Engineer: Which surface of excinuclease ABC subunit C, from Actinomycetes, does this nanobody cover? The target chain, possibly one domain of the protein, and the starting binder follow, each numbered sequentially.
Target sequence: MAFVYILECSDGSLYTGSTDRDVEHRVWQHNHDDAWAANHTRRHRPVNLVWCASVPDAGRAFALEKQIQGWSRAKKLALIDGRLEDLPALSRSRSGQTP
Starting binder: QVQLVESGGGSVQAGGSLRLSCAASGYAVNILFAAWFRQAPGKGDERVAVIFTIAGLYNYADSVKGRFTISQDNAKNTVYLQMNSLKPEDTALYYCASEEFPPDLDEELNWGQGTQVTVSS

Modelled complex:
């Protein structure tokens, strides 16, 4: 079991990560552990967990992390806010003009 | 390259039920989210239901709440739309869209071609 998560940083930016460990501990590392925090989160502390989900394994967690990192800010916010109905229209596609 | 194929459409009398399937094929690994849309003749597209598969979250259009259920079979990369208590106004071309992880292309969203549902009174 692994996790994908989104943090809101002090500058309002969104950081996507994954972990095969405890998500609460990973958030603590971002806020307090200079060796294990990401550069971006360390520079924009404090960071807060705004979304997370479990996935079956670390490989899928990493793939999903990279996928969500490529999403627009608006699409990430829709996910965070539970506005699932907005996700298709916020997605890039050749048929993004359909509906 | 993910292909989405809808099935399960057809003709049914009002009050009847149908189950639509949206199957992802090709190199798809996992559906991240999927949505069902419908387009009735002379009308715009309507978003019917959305599922975010990993978190088990879903949403429905008000017009179908309590009658339609979206679900997923994780083992088959397939999303379903169970449609109960069908009405003539549910007559439309039903089509699905999905985003997969990992993706094959720069495109985030893939679309199916649709399956026709006709509800007669």
């Amino acid at each position: 079991m692994a996790f994908v998560y989104i943090l809101e940083c002090s500058d309002g930016s969104l950081y996507t990560g994954s972990t095969d460990r405890d998500v609460e501990h990973r958030v603590w590392q971002h806020n307090h552990d200079d060796a294990w925090a990401a550069n971006h989160t360390r520079r924009h502390r404090p960071v807060n967990l705004v979304w997370c989900a479990s996935v079956p394994d670390a490989g899928r967690a990493f793939a999903l992390e990279k996928q969500i990192q490529g999403w627009s800010r608006a699409k990430k916010l829709a996910l965070i806010d539970g506005r699932l109905e907005d996700l298709p229209a916020l997605s890039r596609s050749r048929s993004g003009q359909t509906p | 390259q993910v292909q989405l194929v809808e099935s399960g459409g057809g003709s049914v009398q009002a009050g009847g039920s149908l189950r639509l399937s949206c199957a992802a094929s090709g190199y798809a690994v996992n559906i991240l989210f999927a949505a069902w849309f419908r387009q009735a003749p002379g009308k715009g597209d309507e978003r019917v239901a959305v599922i975010f598969t990993i978190a088990g979250l879903y949403n429905y259009a008000d017009s179908v709440k309590g009658r339609f259920t979206i679900s997923q079979d994780n083992a088959k990369n397939t999303v379903y739309l169970q449609m109960n208590s069908l009405k003539p106004e549910d007559t439309a071309l039903y089509y699905c869209a999905s985003e997969e992880f990992p993706p094959d292309l720069d495109e985030e969203l893939n679309w199916g071609q649709g399956t026709q549902v006709t509800v007669s009174s």

Analyst: It covers a greasy surface with charged edges. Target residues A63, L64, W71, L79, L84, L87 and P88 supply most of the nonpolar area, and Q67 sits among them as a polar partner. K75, R92 and R94 add positive charge, E85 negative charge. The starting binder meets the greasy part with L32 and F33 in CDR1, F52 and I54 in CDR2, and F101 in CDR3. Its E99, E107 and E108, all in CDR3, face the positive residues. Every structure and binding result here is calculated, not measured.

Engineer: The first variant combines N30L and A35P in CDR1 with F101L and D106N in CDR3. F101 lies against A63 and Q67; N30, A35 and D106 make only slight contact with R60, P88 and R92. What happens?

Analyst: Computed binding goes down sharply, so the starting design remains the running best. The model finds no dependable placement for this variant, so there are no new contacts to read. One possible reason is that proline at 35 restricts the backbone, but the four replacements can't be separated.

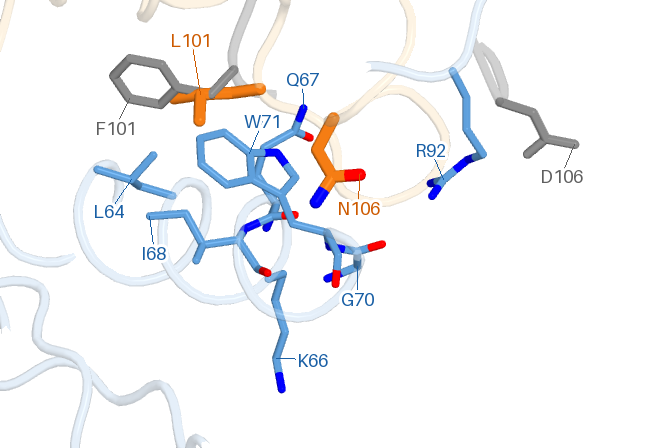
F101L and D106N laid onto the earlier design's pose, old side chains gray, new ones orange, and target residues including L64, Q67, W71 and R92 blue. Throughout, dashed lines are the polar contacts of just the one model drawn; only those that persist from model to model count as bonds in the text.

Engineer: Next come A55V and Y58T in CDR2, with P103S and L105G in CDR3. P103 rests on Q67, Y58 lightly meets L84, and A55 and L105 have no steady target contact.

Analyst: This variant is predicted to bind more tightly, and all four replacements enter the running best. S103 now hydrogen-bonds to Q67 through both its backbone and its side chain, and V55 reaches A53. T58 still only brushes L84, and G105 stays free of steady contact. Serine's polar hydroxyl probably suits Q67 better than proline's nonpolar ring, though the gain belongs to the set.

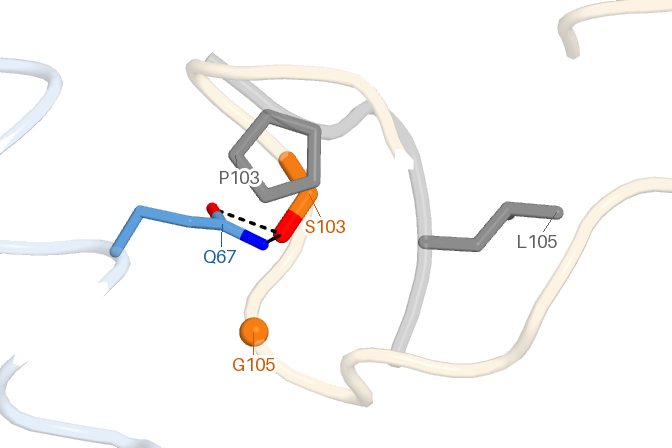
P103S and L105G beside target residue Q67.

Engineer: Now L57A in CDR2, plus E99F, F101Y and S103G in CDR3. L57 has slight contact with L84. E99 bonds to Q67 and W71 and forms a salt bridge with K75, F101 covers A63, L64 and Q67, and S103 holds Q67.

Analyst: A large predicted loss, and the running best stands. The binder can't be placed with any confidence. A likely contributor is E99F, which removes the negative charge facing K75.

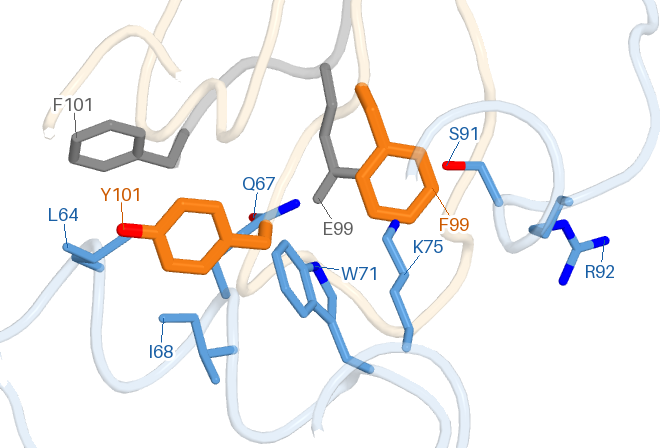
F101Y and E99F laid onto the earlier design's pose, with target residues including L64, Q67, W71 and K75.

Engineer: What about E99M with L109D, both in CDR3? E99 has the same partners as before, and L109 sits against P88 and S91.

Analyst: The pair is expected to reduce affinity severely, so neither is kept. Again no trustworthy pose emerges. Both replacements seem to reverse the local chemistry: methionine gives K75 no charge to pair with, and aspartate puts a charge beside nonpolar P88.

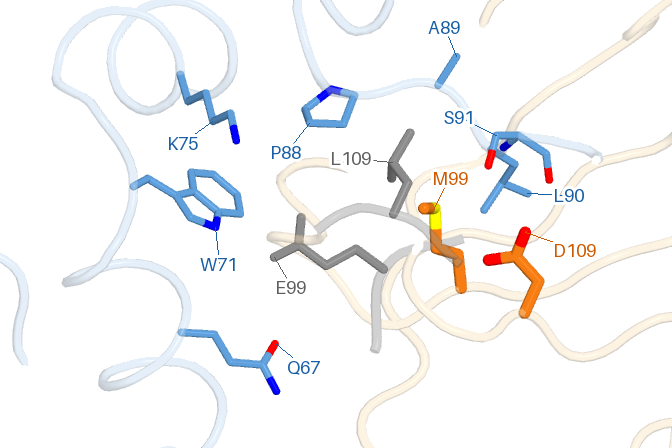
E99M and L109D, with target residues including W71, K75, P88 and S91.

Engineer: Two phenylalanines become leucines: F52L in CDR2 and F101L in CDR3. F52 touches W51, L79 and L84; F101 touches A63, L64 and Q67.

Analyst: Computed binding goes down, though less drastically, and both phenylalanines stay. L101 keeps all three of its partners, while L52 loses W51 and only grazes L79 and L84. E107 and E108 pick up contacts with R92 and R94, evidently without making up the difference. Leucine's smaller, non-aromatic side chain probably covers less of the surface.

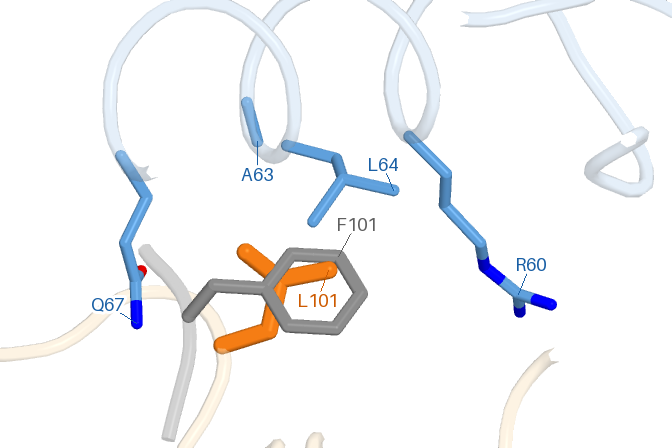
F101L near target residues R60, A63, L64 and Q67.

Engineer: The next variant has F33S in CDR1 and F101L, P102L and D106E in CDR3. F33 lies among W71, K75, L87 and P88, F101 is placed as before, P102 meets A63, and D106 has no steady contact.

Analyst: It is predicted to bind far more weakly, and the running best is unchanged. The complex isn't modelled reliably. F33S may matter, since a small polar side chain replaces a large aromatic one on a mostly nonpolar patch.

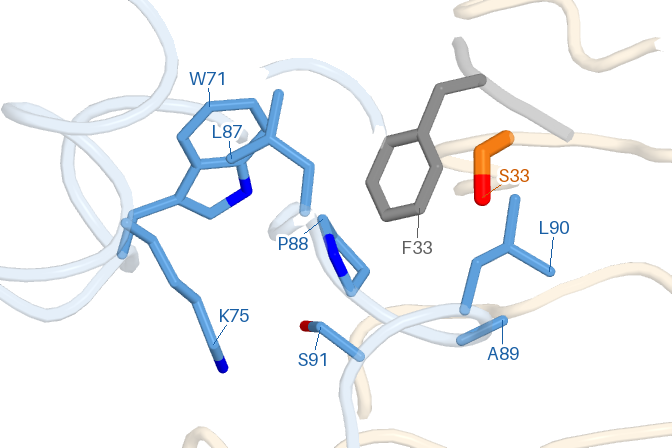
F33S, with target residues including W71, K75, L87 and P88.

Engineer: Consider L32A and F33Y in CDR1, F52M in CDR2 and E108D in CDR3. L32 touches L64 and W71. F33 and F52 have the partners already described, and E108 lightly meets R92 and S93.

Analyst: Another large predicted loss; none of the four is adopted. The model doesn't commit to a binding mode. Alanine at 32 probably gives up nonpolar cover over L64 and W71, but the other changes may share the blame.

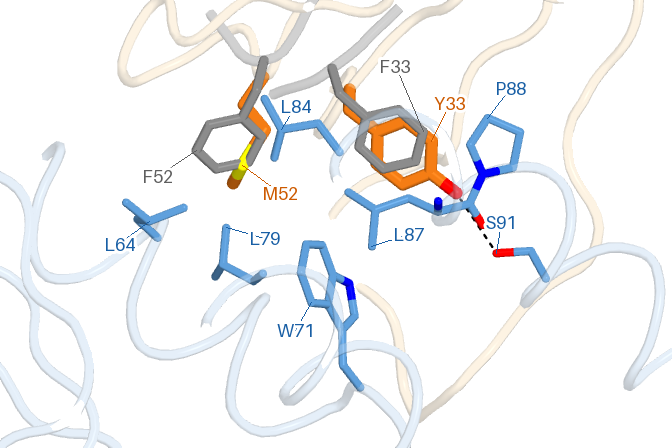
F33Y and F52M, with target residues including L64, W71, L79, L84 and P88.

Engineer: I54Q in CDR2 comes with E107G in CDR3. I54 touches V55 and L64 of the target; E107 touches W71 and forms a salt bridge with K75.

Analyst: The pair is expected to enhance affinity, and both join the running best. The whole pose shifts. Q54 keeps L64, and G107 pairs backbone to backbone with R92. Elsewhere, R47 gains a salt bridge with D86, L32 trades L64 for Q67, and F52 trades L84 for L64. Glycine's lack of a side chain may let the loop settle closer, but the contacts don't show which replacement matters more.

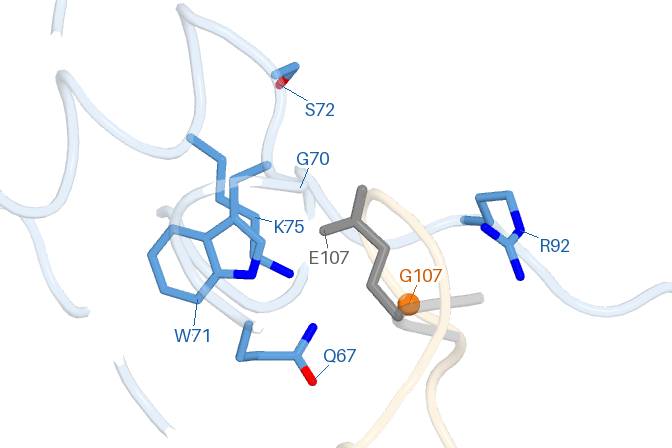
E107G, with target residues including W71, K75 and R92.

Engineer: Against that design, the variant is L32H in CDR1, V55L in CDR2, and G105N and E108R in CDR3. L32 touches Q67 and W71, V55 touches A53, G105 has slight contacts around W71 and R92, and E108 forms a salt bridge with R94.

Analyst: Computed binding falls steeply, and the running best holds. No pose can be relied on. E108R is a plausible culprit, as it sets positive charge against positive R94.

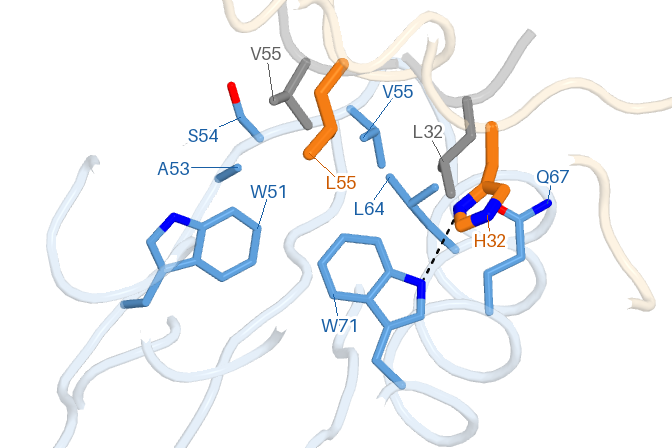
V55L and L32H, with target residues including A53, L64, Q67 and W71.

Engineer: Four neighbors in CDR3 change: D106E, G107R, E108D and L109R. In the shifted pose D106 bonds to S72 and K75. G107 pairs with R92, E108 with R94, and L109 covers P88 and S91.

Analyst: A severe loss is predicted, so all four original residues remain. The modelled placement falls apart. The two added arginines probably clash in charge with R92 and R94.

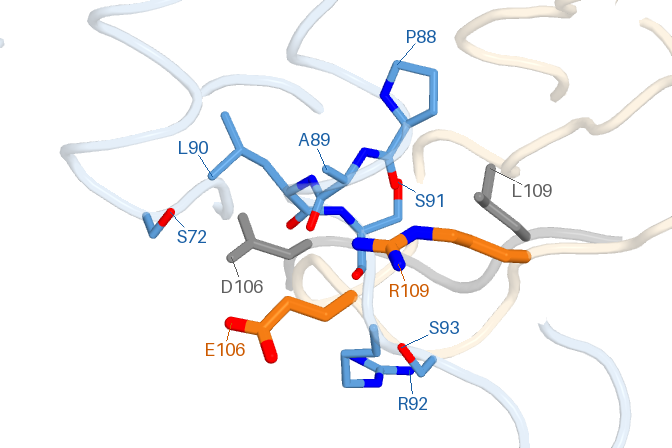
L109R and D106E laid onto the earlier design's pose, with target residues including S72, P88, S91 and R92.

Engineer: L32A in CDR1 now appears with only F101L in CDR3. L32 meets Q67 and W71; F101 meets A63, L64 and Q67.

Analyst: The variant is predicted to bind more weakly, by a plain rather than a large margin, and neither replacement is kept. A32 loses W71 and L101 loses L64. F52 gains W71, and E99 gains hydrogen bonds to Q67 and W71, yet the total still falls. Less nonpolar bulk at both positions is the likely reason.

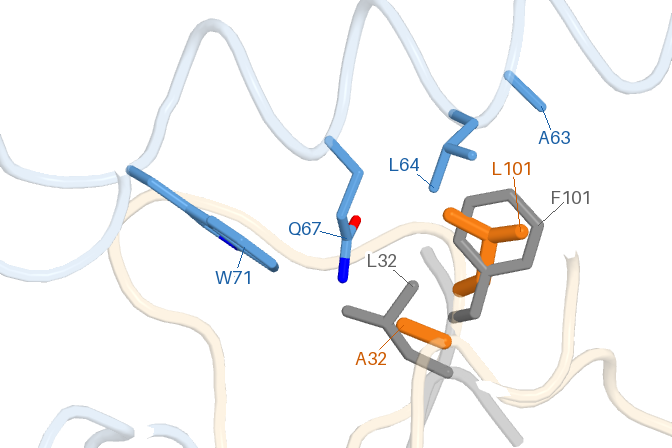
F101L and L32A near target residues A63, L64, Q67 and W71.

Engineer: What do two branched residues do, F52I in CDR2 and L109V in CDR3? F52 touches L64 and L79; L109 touches P88 and S91.

Analyst: They bring a large predicted loss, and the running best stays put. I52 turns to L84 and L87. V109 drops P88 but keeps S91 and adds backbone pairing with R92 and R94. R47 loses its bond to the backbone of E85, and Q54 loses L64. Smaller nonpolar side chains may cover the surface less well, though that hardly accounts for so large a drop.

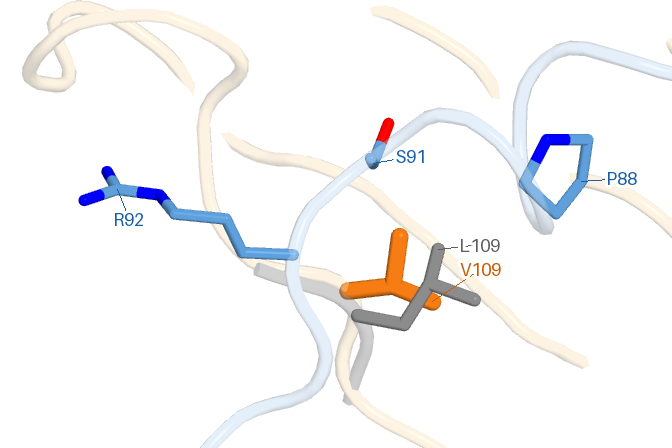
L109V near target residues P88, S91 and R92.

Engineer: Next are L32T in CDR1, F52M and N59D in CDR2, and P102L in CDR3. L32 and F52 are placed as before, N59 touches L84 and bonds to E85, and P102 slightly touches Q67.

Analyst: Affinity is expected to be much reduced, and nothing is carried over. T32 keeps only W71, M52 holds L79 and L84, and L102 grazes R92. D59 still bonds to the backbone of E85, but probably suffers from its like charge. F101 also loses A63 and L64.

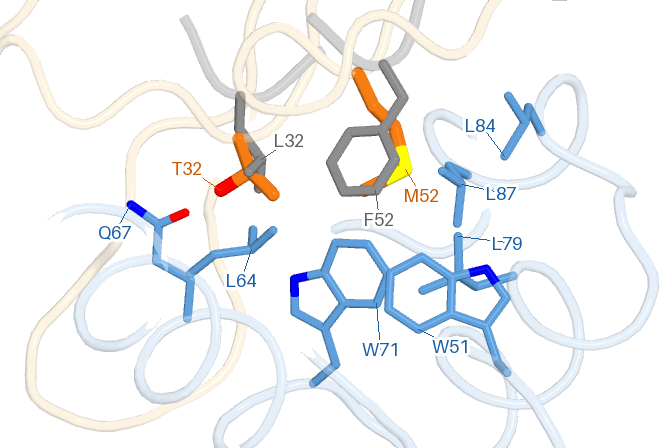
F52M and L32T, with target residues including L64, Q67, W71, L79 and L84.

Engineer: Here CDR3 alone changes: F101L, G105S, G107D and E108D. F101 covers A63, L64 and Q67, G105 has slight contacts, G107 pairs with R92, and E108 holds R94.

Analyst: Computed binding drops heavily; the running best survives intact. The model offers no credible pose. A side chain at 107, where glycine has none, may crowd the loop, but the result can't be pinned on one replacement.

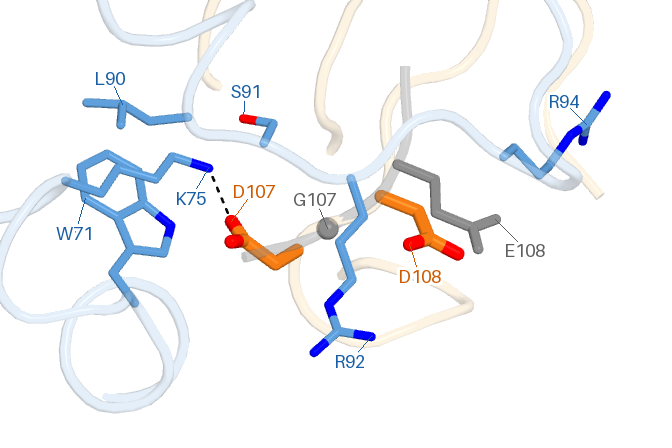
G107D and E108D, with target residues including W71, K75, R92 and R94.

Engineer: V50W in CDR2 is paired with N110D in CDR3. V50 rests on L84 and E85; N110 has slight contact with R94.

Analyst: A large loss is predicted, and both original residues stay. The position of the binder is left unresolved. Tryptophan is much bulkier than valine and may not fit there, though no contacts confirm it.

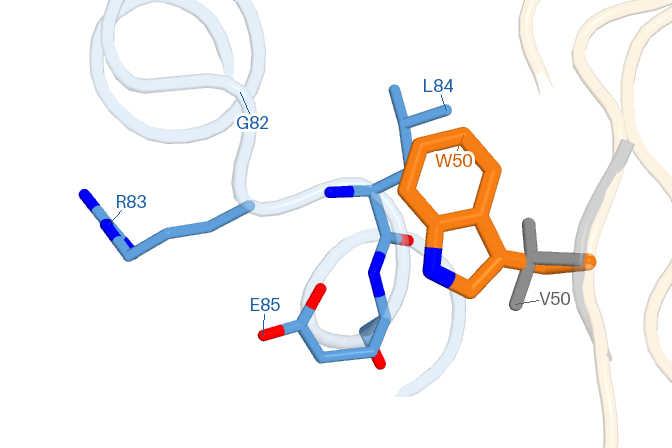
V50W laid onto the earlier design's pose, with target residues G82, R83, L84 and E85.

Engineer: S103R, D106G, G107T and E108P alter CDR3 again. S103 bonds to Q67, D106 to S72 and K75, G107 to R92, and E108 to R94.

Analyst: The variant is predicted to bind far more weakly, leaving the running best as it was. Once more, the complex can't be modelled with confidence. D106G and E108P remove two acids from a positive stretch of the target, a likely part of the loss.

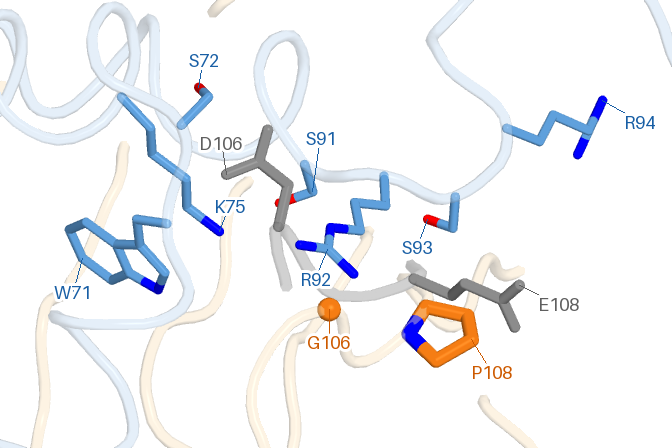
D106G and E108P, with target residues including S72, K75, R92 and R94.

Engineer: And F52L in CDR2 with F101L, G105S and E108D in CDR3? F52 touches L64 and L79, and the other three are placed as before.

Analyst: This is expected to reduce affinity by a wide margin, so it is set aside. L52 only skims W71 and L79, L101 keeps Q67 alone, and S105 slightly touches G70 and R92. D108 switches its salt bridge from R94 to R92. R47 loses D86, and the side chain of S103 loses Q67. Leucine's smaller size probably explains some of the lost cover.

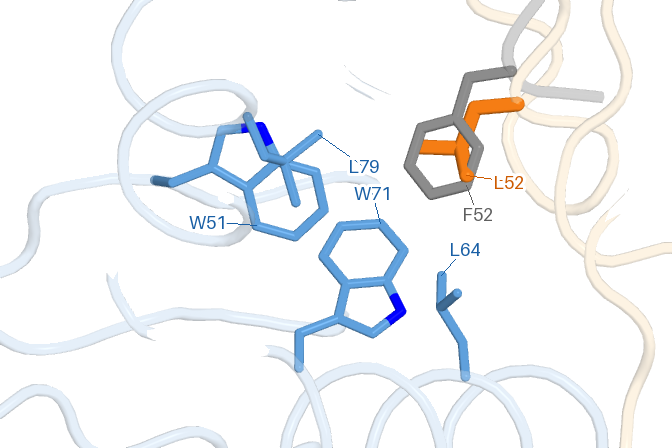
F52L near target residues W51, L64, W71 and L79.

Engineer: Which design comes out best overall?

Analyst: The one carrying A55V, Y58T, P103S, L105G, I54Q and E107G. Its computed binding is far better than the starting design's, with moderate confidence in the interface.
Best design: QVQLVESGGGSVQAGGSLRLSCAASGYAVNILFAAWFRQAPGKGDERVAVIFTQVGLTNYADSVKGRFTISQDNAKNTVYLQMNSLKPEDTALYYCASEEFPSDGDGELNWGQGTQVTVSS

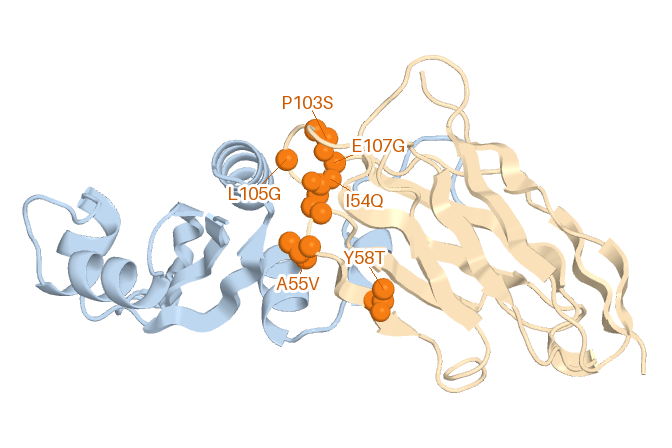
The whole final complex, target pale blue and binder pale orange, with the side chains that differ from the start as orange spheres.

Engineer: What does this target want from a binder?

Analyst: The predictions favor large nonpolar side chains over its greasy surface: leucine at 32 and 109, phenylalanine at 33, 52 and 101. Every smaller or more polar replacement tried there scores as a loss, but always alongside other changes, so no single position is proven decisive. Valine at 50 is best left alone, given the one failed tryptophan variant.

Around Q67, the predictions favor a small polar residue, serine at 103. Opposite K75, R92 and R94 they favor acids: glutamate at 99 and 108, aspartate at 106. Even swapping glutamate and aspartate at 106 or 108 appears only in losing variants. Near E85 and D86, R47 supplies positive charge and N59 a neutral polar partner; an acid at 59 looks risky.

Acids are not wanted everywhere, though. Glycine at 107 belongs to a winning pair even though it gives up a salt bridge, and glycine at 105 to a winning set. Later side chains at either position come only with losses. The predictions therefore advise against shrinking the nonpolar contacts, adding positive charge beside the arginines, or filling the glycine positions.